# Mutating a minibinder against a Devosia DUF6950 protein

The starting design was a 90-residue helical minibinder, modelled against a DUF6950 family protein from an unclassified Devosia.

Target sequence: MSDLVTQHLRRWATTDFIWGETDCLMVLADYVLDRLGVDGAAHLRGRYRDRESCVALTGLDKGHEPVVAACCEIAGLARTIAPIRGDIGVLRLRKLEFGGLCLGDRWAAKTLDGLMMFDRPEIVAAWAVRG

Starting binder: DFDFLLDEEDMDEYLSEEEKEKYKEVKPKMVKFYERYKEILKKYKEGEDEEAEEELEELIDDIKEEIEKYKDYPKVRGEYMLMKASFRFN

Computed backbone of the complex, before any changes:
Amino acid sequence: MSDLVTQHLRRWATTDFIWGETDCLMVLADYVLDRLGVDGAAHLRGRYRDRESCVALTGLDKGHEPVVAACCEIAGLARTIAPIRGDIGVLRLRKLEFGGLCLGDRWAAKTLDGLMMFDRPEIVAAWAVRG
Amino acid sequence: DFDFLLDEEDMDEYLSEEEKEKYKEVKPKMVKFYERYKEILKKYKEGEDEEAEEELEELIDDIKEEIEKYKDYPKVRGEYMLMKASFRFN
């Protein structure tokens, strides 16, 4: 009995990382679109093709949280300090930030190194994907 | 939610008939990989960290071997990739 979260994890595990299509931000936007019918990243989708053009368009090199927050605002998502399975957020591990999907007790991110799962990441910010 | 094993309904929705037959062939091995992981976690809880780390490294290597073996069955390969990603080292 696969839920939507697991279905997206399978996609993340089996697809390449492609800037502007299946990167750490776009895969979260795809999940929110799939679940709620709204695309918070429509203004960015397909508008960059590599790290340099992504940085130039979004300022992602200065932090993931402002970029993700803007997309979440467009999608109408409320912030939460108590994320549950299916919520999204910005994770930090050491000095690196990732867009992430809450699995419950763990989080997942689509990275250049593939699908990664984290037991206790620092949560920079989280948004409720409820509905 | 310890494992991501596909049940019959999931297989029917996700896999072609050829992929489904291949998945059924490998599923017992995947069950054993999940059971090995459970034993490794138990060793961490018991304070046997060095032994557990060695066994986890071996388990990850065995899964990588399976991943390479199933290049012609991307969804079956993907299930091994999901399994590998789900084991704790991040």

The binder lay across a helix and a strand of the target. Its F4 packed against target T6, L9 and M117, while its L6, Y14, E79 and L82 gathered around target R10. Binder D7 and D10 held the target's N-terminus, and binder A85, S86 and N90 followed the strand from L115 to F118.

Every structure and binding outcome here was computed, and none was measured. Each candidate was built from the best design so far, called the reference, and compared with it.

## L6→M/D7→F/E9→D/A85→H

L6→M/D7→F/E9→D/A85→H was worth a look, because it severely impaired predicted binding. No reliable pose emerged. Phenylalanine could not supply binder D7's side-chain hydrogen bond to the backbone of target M1, and histidine may have been too large for A85's place against target L115. Neither explanation was tested alone, and the starting design remained the reference.

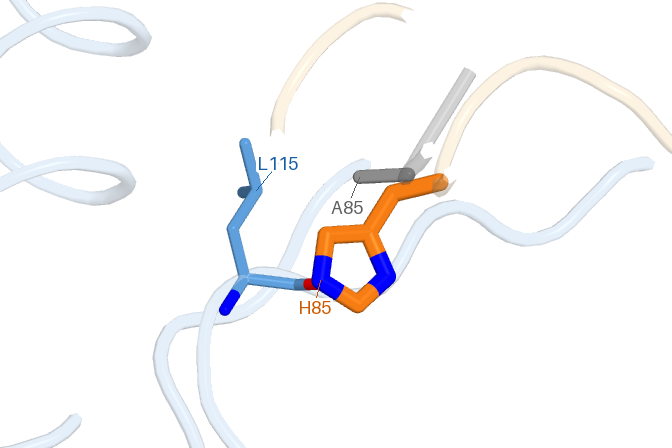
A85→H beside target L115, laid onto the earlier design's pose, with the old side chain gray, the new one orange and the target blue. Throughout, dashed lines are the polar contacts of just the one model drawn; the description keeps to bonds found in a majority of the models.

## D1→G/E79→D/R88→N/N90→Q

Where D1→G/E79→D/R88→N/N90→Q was made, predicted affinity slipped, and the set was dropped. The pose became uncertain. Binder E79 had formed a salt bridge with target R10, and N90 had hydrogen-bonded to the backbone of target M117. Both replacements kept the functional group but changed its reach, which could have misaligned either interaction.

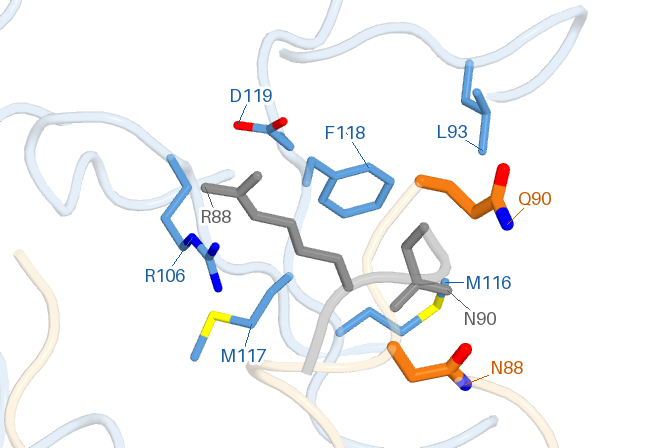
N90→Q and R88→N with target L93, R106 and M116 through D119.

## F89→L

Bearing F89→L, the binder was predicted to bind more strongly and became the reference. The phenylalanine, in the binder's C-terminal loop, had made no consistent target contact, and leucine only grazed target D119. A smaller hydrophobic side chain may have let the tail settle more easily, but the contacts did little to explain the gain.

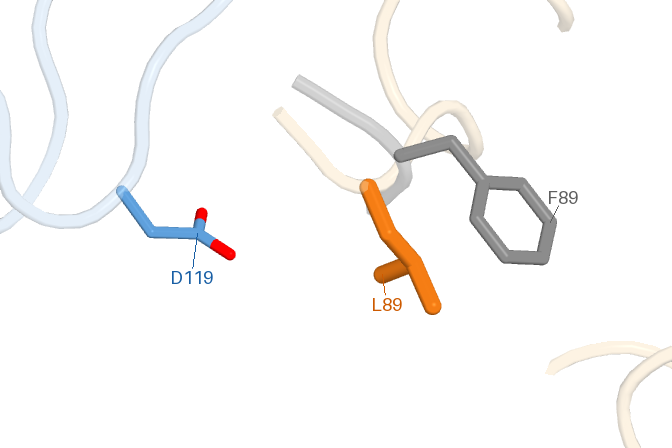
F89→L near target D119.

## S86→A

Swapping in S86→A gave a stronger predicted binder, and alanine was kept. This helix 4 position still packed on target M117 and hydrogen-bonded through its backbone to target R106, so neither contact needed the hydroxyl. Binder F2 gained packing on target L103 and R106, and binder L82 on target L9. Alanine favors helices and suits a greasy neighbor like methionine, which may have helped the surface seat.

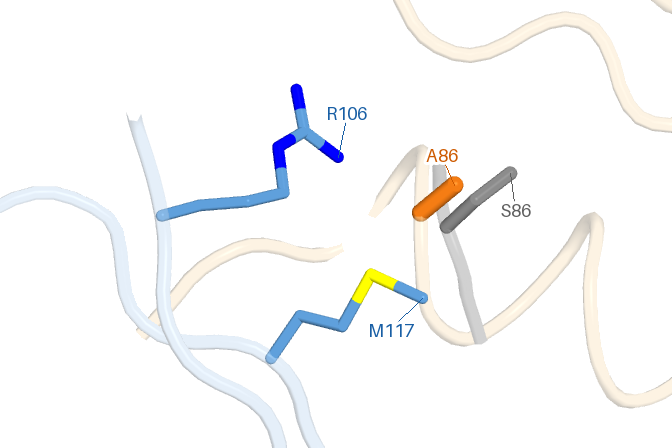
S86→A with target R106 and M117.

## D10→E/K38→G/K84→Y

D10→E/K38→G/K84→Y merited attention because it improved predicted binding, and all three mutations were carried forward. In the reference, binder D10 had hydrogen-bonded to the backbone of target M1. The longer glutamate packed on M1 and hydrogen-bonded to target S2, although binder L82 lost its packing on target L115. Positions 38 and 84 made no steady target contact before or after, making E10 the most visible contributor, though not a proven one.

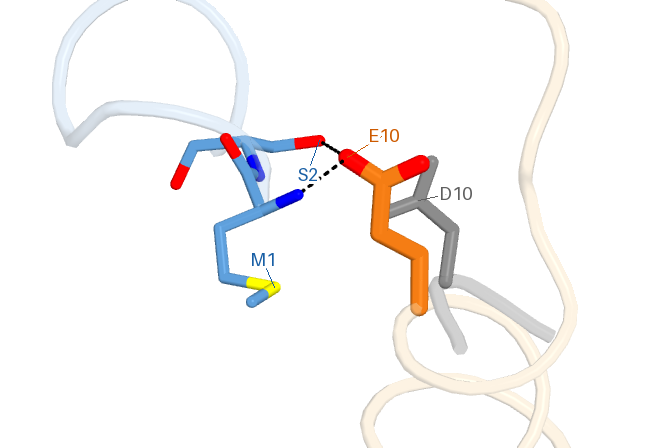
D10→E with target M1 and S2.

## P74→S

With P74→S in place, predicted affinity fell steeply, so proline stayed. The variant had no dependable pose, even though binder P74 had only brushed target T14. So slight a contact hardly explained the loss. Proline's rigid ring may instead have shaped the beginning of helix 4, which carried much of the interface.

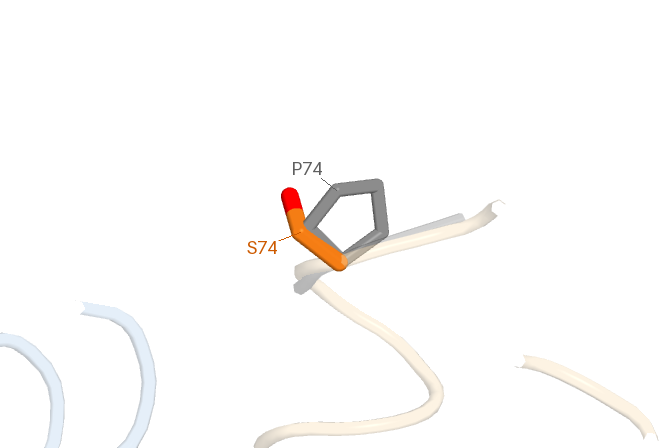
P74→S laid onto the earlier design's pose, with no target residue close enough to draw.

## L6→M

Carrying L6→M alone, the binder was predicted to hold the target more tightly, and it became the reference. Both side chains packed on target R10 from the binder's N-terminal loop, and the only contact change was binder M81 losing its packing on target A13. Flexible methionine may have fitted the arginine's hydrocarbon stem better. The same mutation had appeared in the first candidate, showing how a group can hide a useful member.

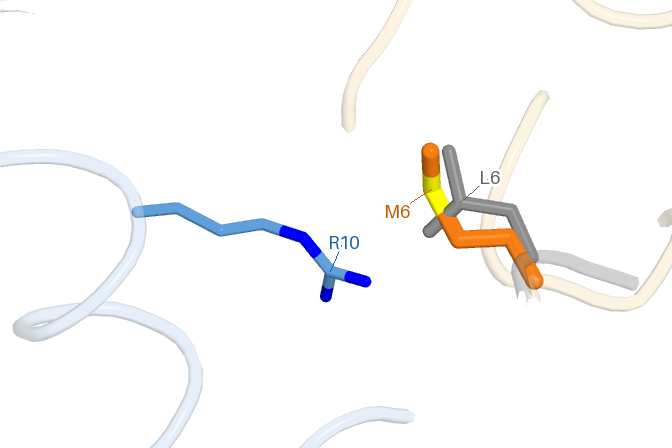
L6→M against target R10.

## E9→I/E10→Y/M81→R/A86→G

Introducing E9→I/E10→Y/M81→R/A86→G left a much weaker predicted binder, which was set aside. Binder Y10 packed on target Q7 and R10, giving up glutamate's hold on M1 and S2, and I9 lost a faint touch on M1. Binder G86, lacking a methyl group, no longer packed on target M117.

New hydrogen bonds appeared, including binder R81 to the backbone of target A13 and binder Y14 to target T14. However, binder F4 came off target L9 and M117, and binder M6 came off R10. The added polar contacts apparently could not repay the lost ones.

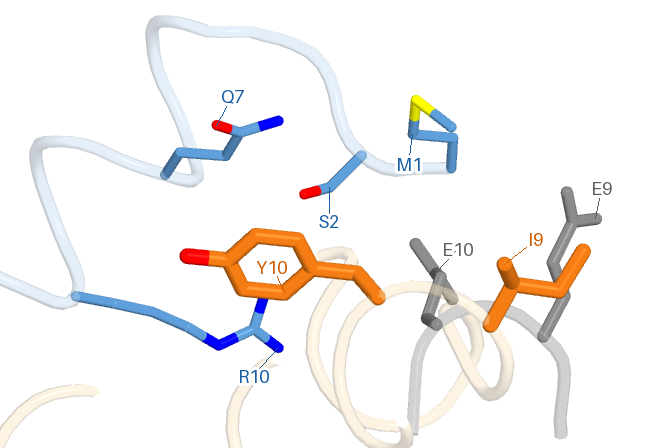
E10→Y and E9→I with target M1, S2, Q7 and R10.

## N90→Y

N90→Y was interesting because it barely moved predicted binding despite changing the contacts. At the binder's last position, tyrosine kept the packing on target F118 and the backbone pairing with M117, and added packing on L93 and M116. It gave up asparagine's side-chain hydrogen bond to the M117 backbone, as well as the backbone pairing with D119. The trade seemed roughly even, and N90 stayed.

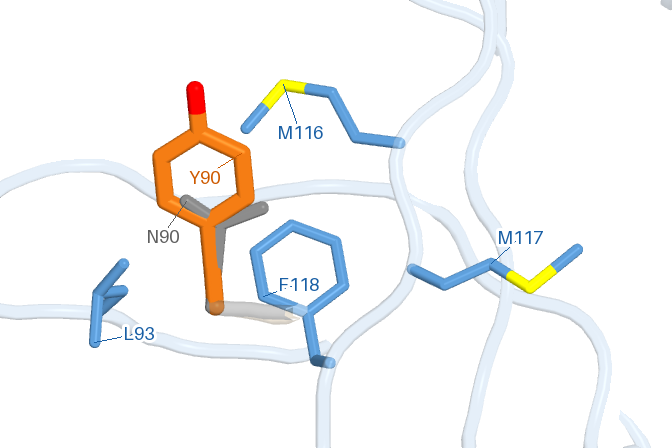
N90→Y with target L93, M116, M117 and F118.

## F4→P/E10→F/L89→N

Where F4→P/E10→F/L89→N was made, computed affinity plunged, and the reference stood. No trustworthy pose remained. Proline removed the binder ring that lay on target T6, L9 and M117, while F10 could not reproduce glutamate's hydrogen bonds to target S2. Binder L89, which in this reference packed on target R106 and M117 through D119, became polar. Any of these could have mattered.

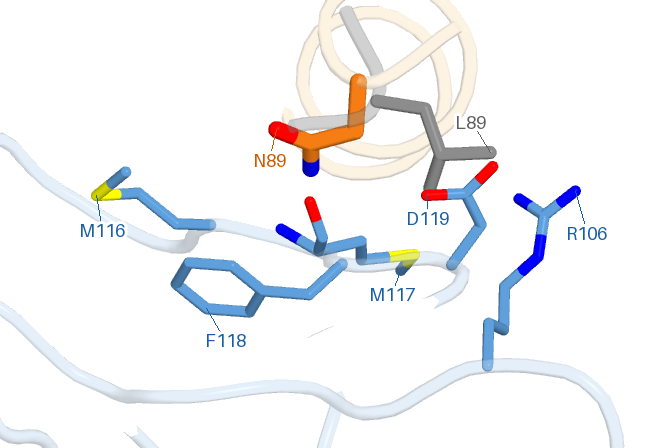
L89→N laid onto the earlier design's pose, with target R106 and M116 through D119.

## D3→E/L15→F/E57→D/M81→K

Bearing D3→E/L15→F/E57→D/M81→K, the binder was expected to bind more strongly, and all four mutations entered the reference. Binder D3 had made no steady contact, whereas the longer E3 formed a salt bridge with target R106. Binder L82 regained target L115, while binder A86 lost its backbone hydrogen bond to R106. Positions 15 and 57 stayed off the interface, and K81 skimmed target A13 as methionine had. The salt bridge was a plausible cause, but it was never isolated.

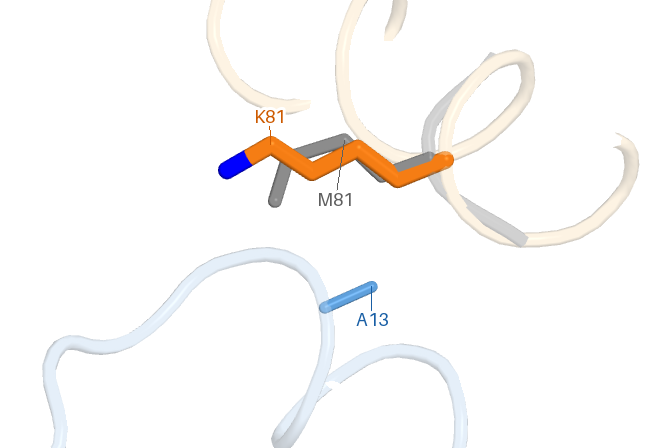
M81→K near target A13.

## F4→Q/G78→S/L82→V/L89→V

Swapping in F4→Q/G78→S/L82→V/L89→V produced a far weaker predicted binder, and it was discarded. The pose could not be placed with confidence. Binder F4 and L82 had together covered target L9, M117 and L115, a hydrophobic patch that polar glutamine and short valine would probably fill poorly. Binder G78 and L89 had made only glancing contacts, though their replacements may also have contributed.

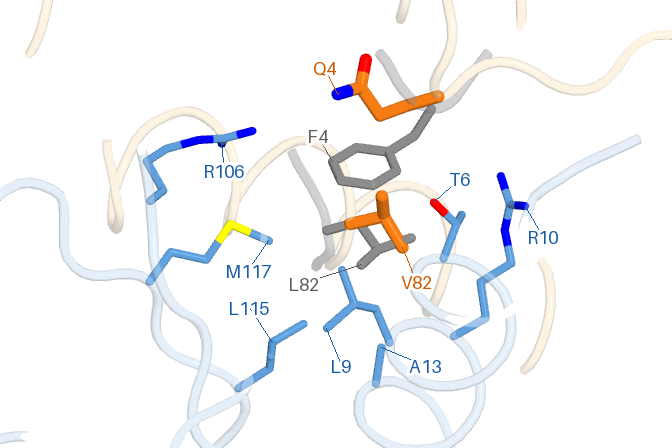
F4→Q and L82→V laid onto the earlier design's pose, with target residues including L9, L115 and M117.

## E13→S

E13→S deserved a look because it left predicted binding about the same. Binder E13, in helix 1, had packed on target M1, and the shorter serine made no lasting contact. That packing therefore seemed dispensable, perhaps because binder E10 already engaged the target's N-terminus. The reference kept E13.

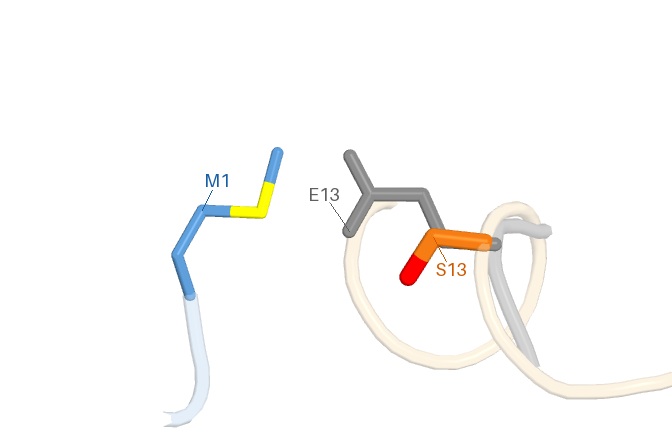
E13→S near target M1.

## M6→W/Y14→W/E79→W/N90→Y

Once M6→W/Y14→W/E79→W/N90→Y was made, modelled affinity dropped sharply, and the set was rejected. Binder W14 packed on target R10 and T14, but W6 and W79 lost steady contact altogether, and the E79 salt bridge to R10 vanished. Also lost were binder E3's salt bridge, F4's backbone hydrogen bond and A86's packing.

Binder Y90 made the same contacts as when it was tried alone with little effect. That pointed to the tryptophans, which probably crowded the site around target R10 while removing its charged partner.

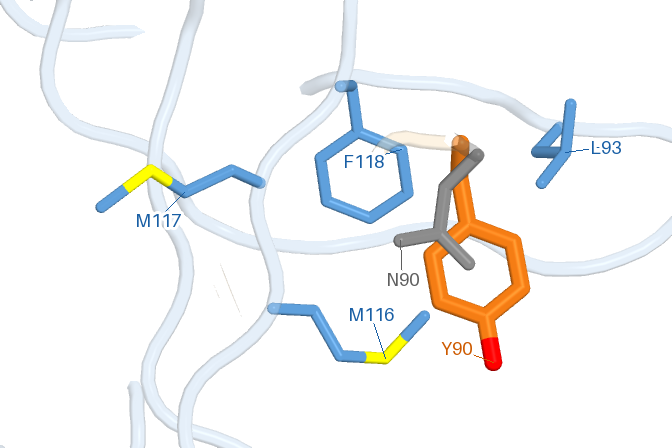
N90→Y with target L93, M116, M117 and F118.

## P74→D

With P74→D, the binder was predicted to bind less strongly, and proline was retained. Aspartate grazed target T14 just as proline had, yet binder L82, about two turns along helix 4, lost its packing on target L9 and L115. Together with the serine result, this suggested that P74 helped position the helix.

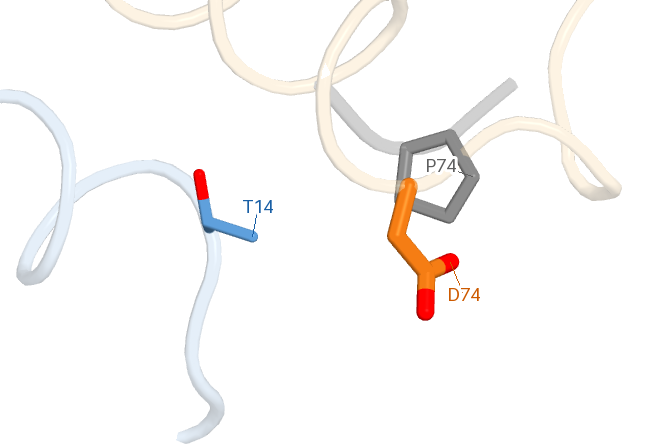
P74→D near target T14.

## E10→H/A85→Y/R88→F

Putting in E10→H/A85→Y/R88→F made a much weaker predicted binder, so the reference was unchanged. There was no convincing pose to inspect. Histidine replaced the binder carboxylate that bonded to target S2, and F88 replaced an arginine that had scarcely reached target M116 and M117. Binder A85 had nestled against target L115 and M117, where tyrosine, like histidine earlier, may have lacked room.

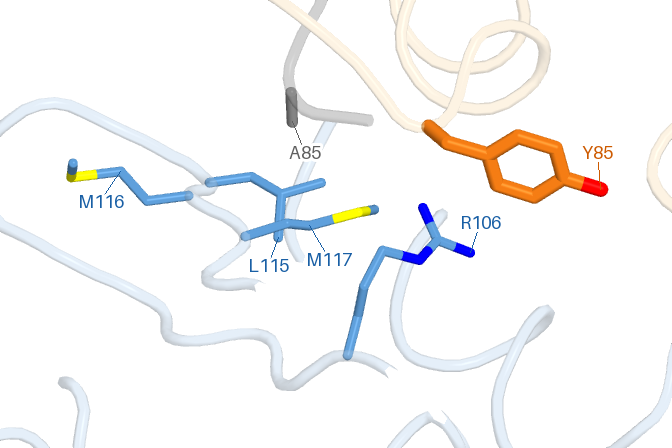
A85→Y laid onto the earlier design's pose, with target R106 and L115 through M117.

## L82→M

L82→M was informative because it left predicted binding essentially unchanged, and leucine stayed. Binder L82 had spanned target L9 and L115. Methionine kept L9 but exchanged L115 for R10 and A13, leaning toward the target's helix. A hydrophobic side chain of similar size apparently served equally well.

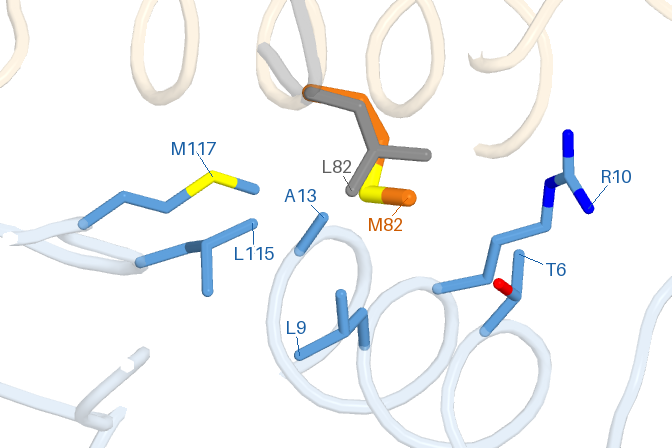
L82→M with target residues including L9, R10, A13 and L115.

## What this target wants from a binder

The best design combined D3→E/L6→M/D10→E/L15→F/K38→G/E57→D/M81→K/K84→Y/S86→A/F89→L. Its predicted binding was far better than the starting design's, and its modelled interface was confident.

Final binder: DFEFLMDEEEMDEYFSEEEKEKYKEVKPKMVKFYERYGEILKKYKEGEDEEAEEELDELIDDIKEEIEKYKDYPKVRGEYKLMYAAFRLN

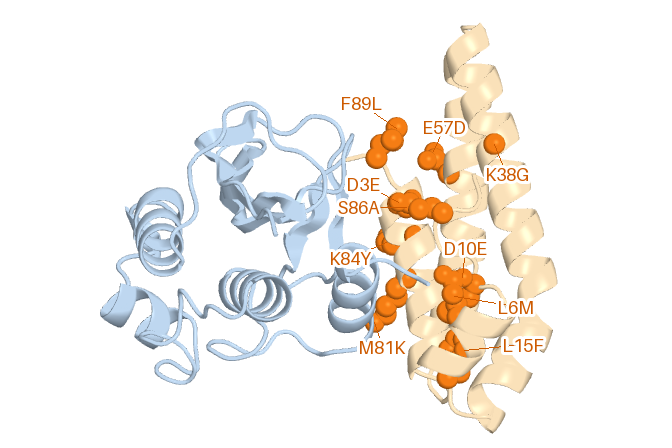
The whole final complex, with the target pale blue, the binder pale orange and side chains that differ from the start as orange spheres.

The predictions favored close hydrophobic packing on target L9, L115 and M117. The binder supplied it with phenylalanine at 4, leucine or methionine at 82, and small alanines at 85 and 86. Around target R10, they favored binder M6 and Y14 for packing and E79 for charge. At the edges, the preferred design used glutamates, with binder E3 reaching target R106 and binder E10 holding target M1 and S2. Binder position 90 accepted asparagine or tyrosine against the target strand, and leucine beat phenylalanine at 89.

The clearest thing to avoid was replacing binder P74, since both single mutations weakened predicted binding. The predictions also disfavored candidates that removed F4 or E79, put rings at binder positions 10 or 85, or crowded target R10 with tryptophans, although those warnings all came from grouped mutations.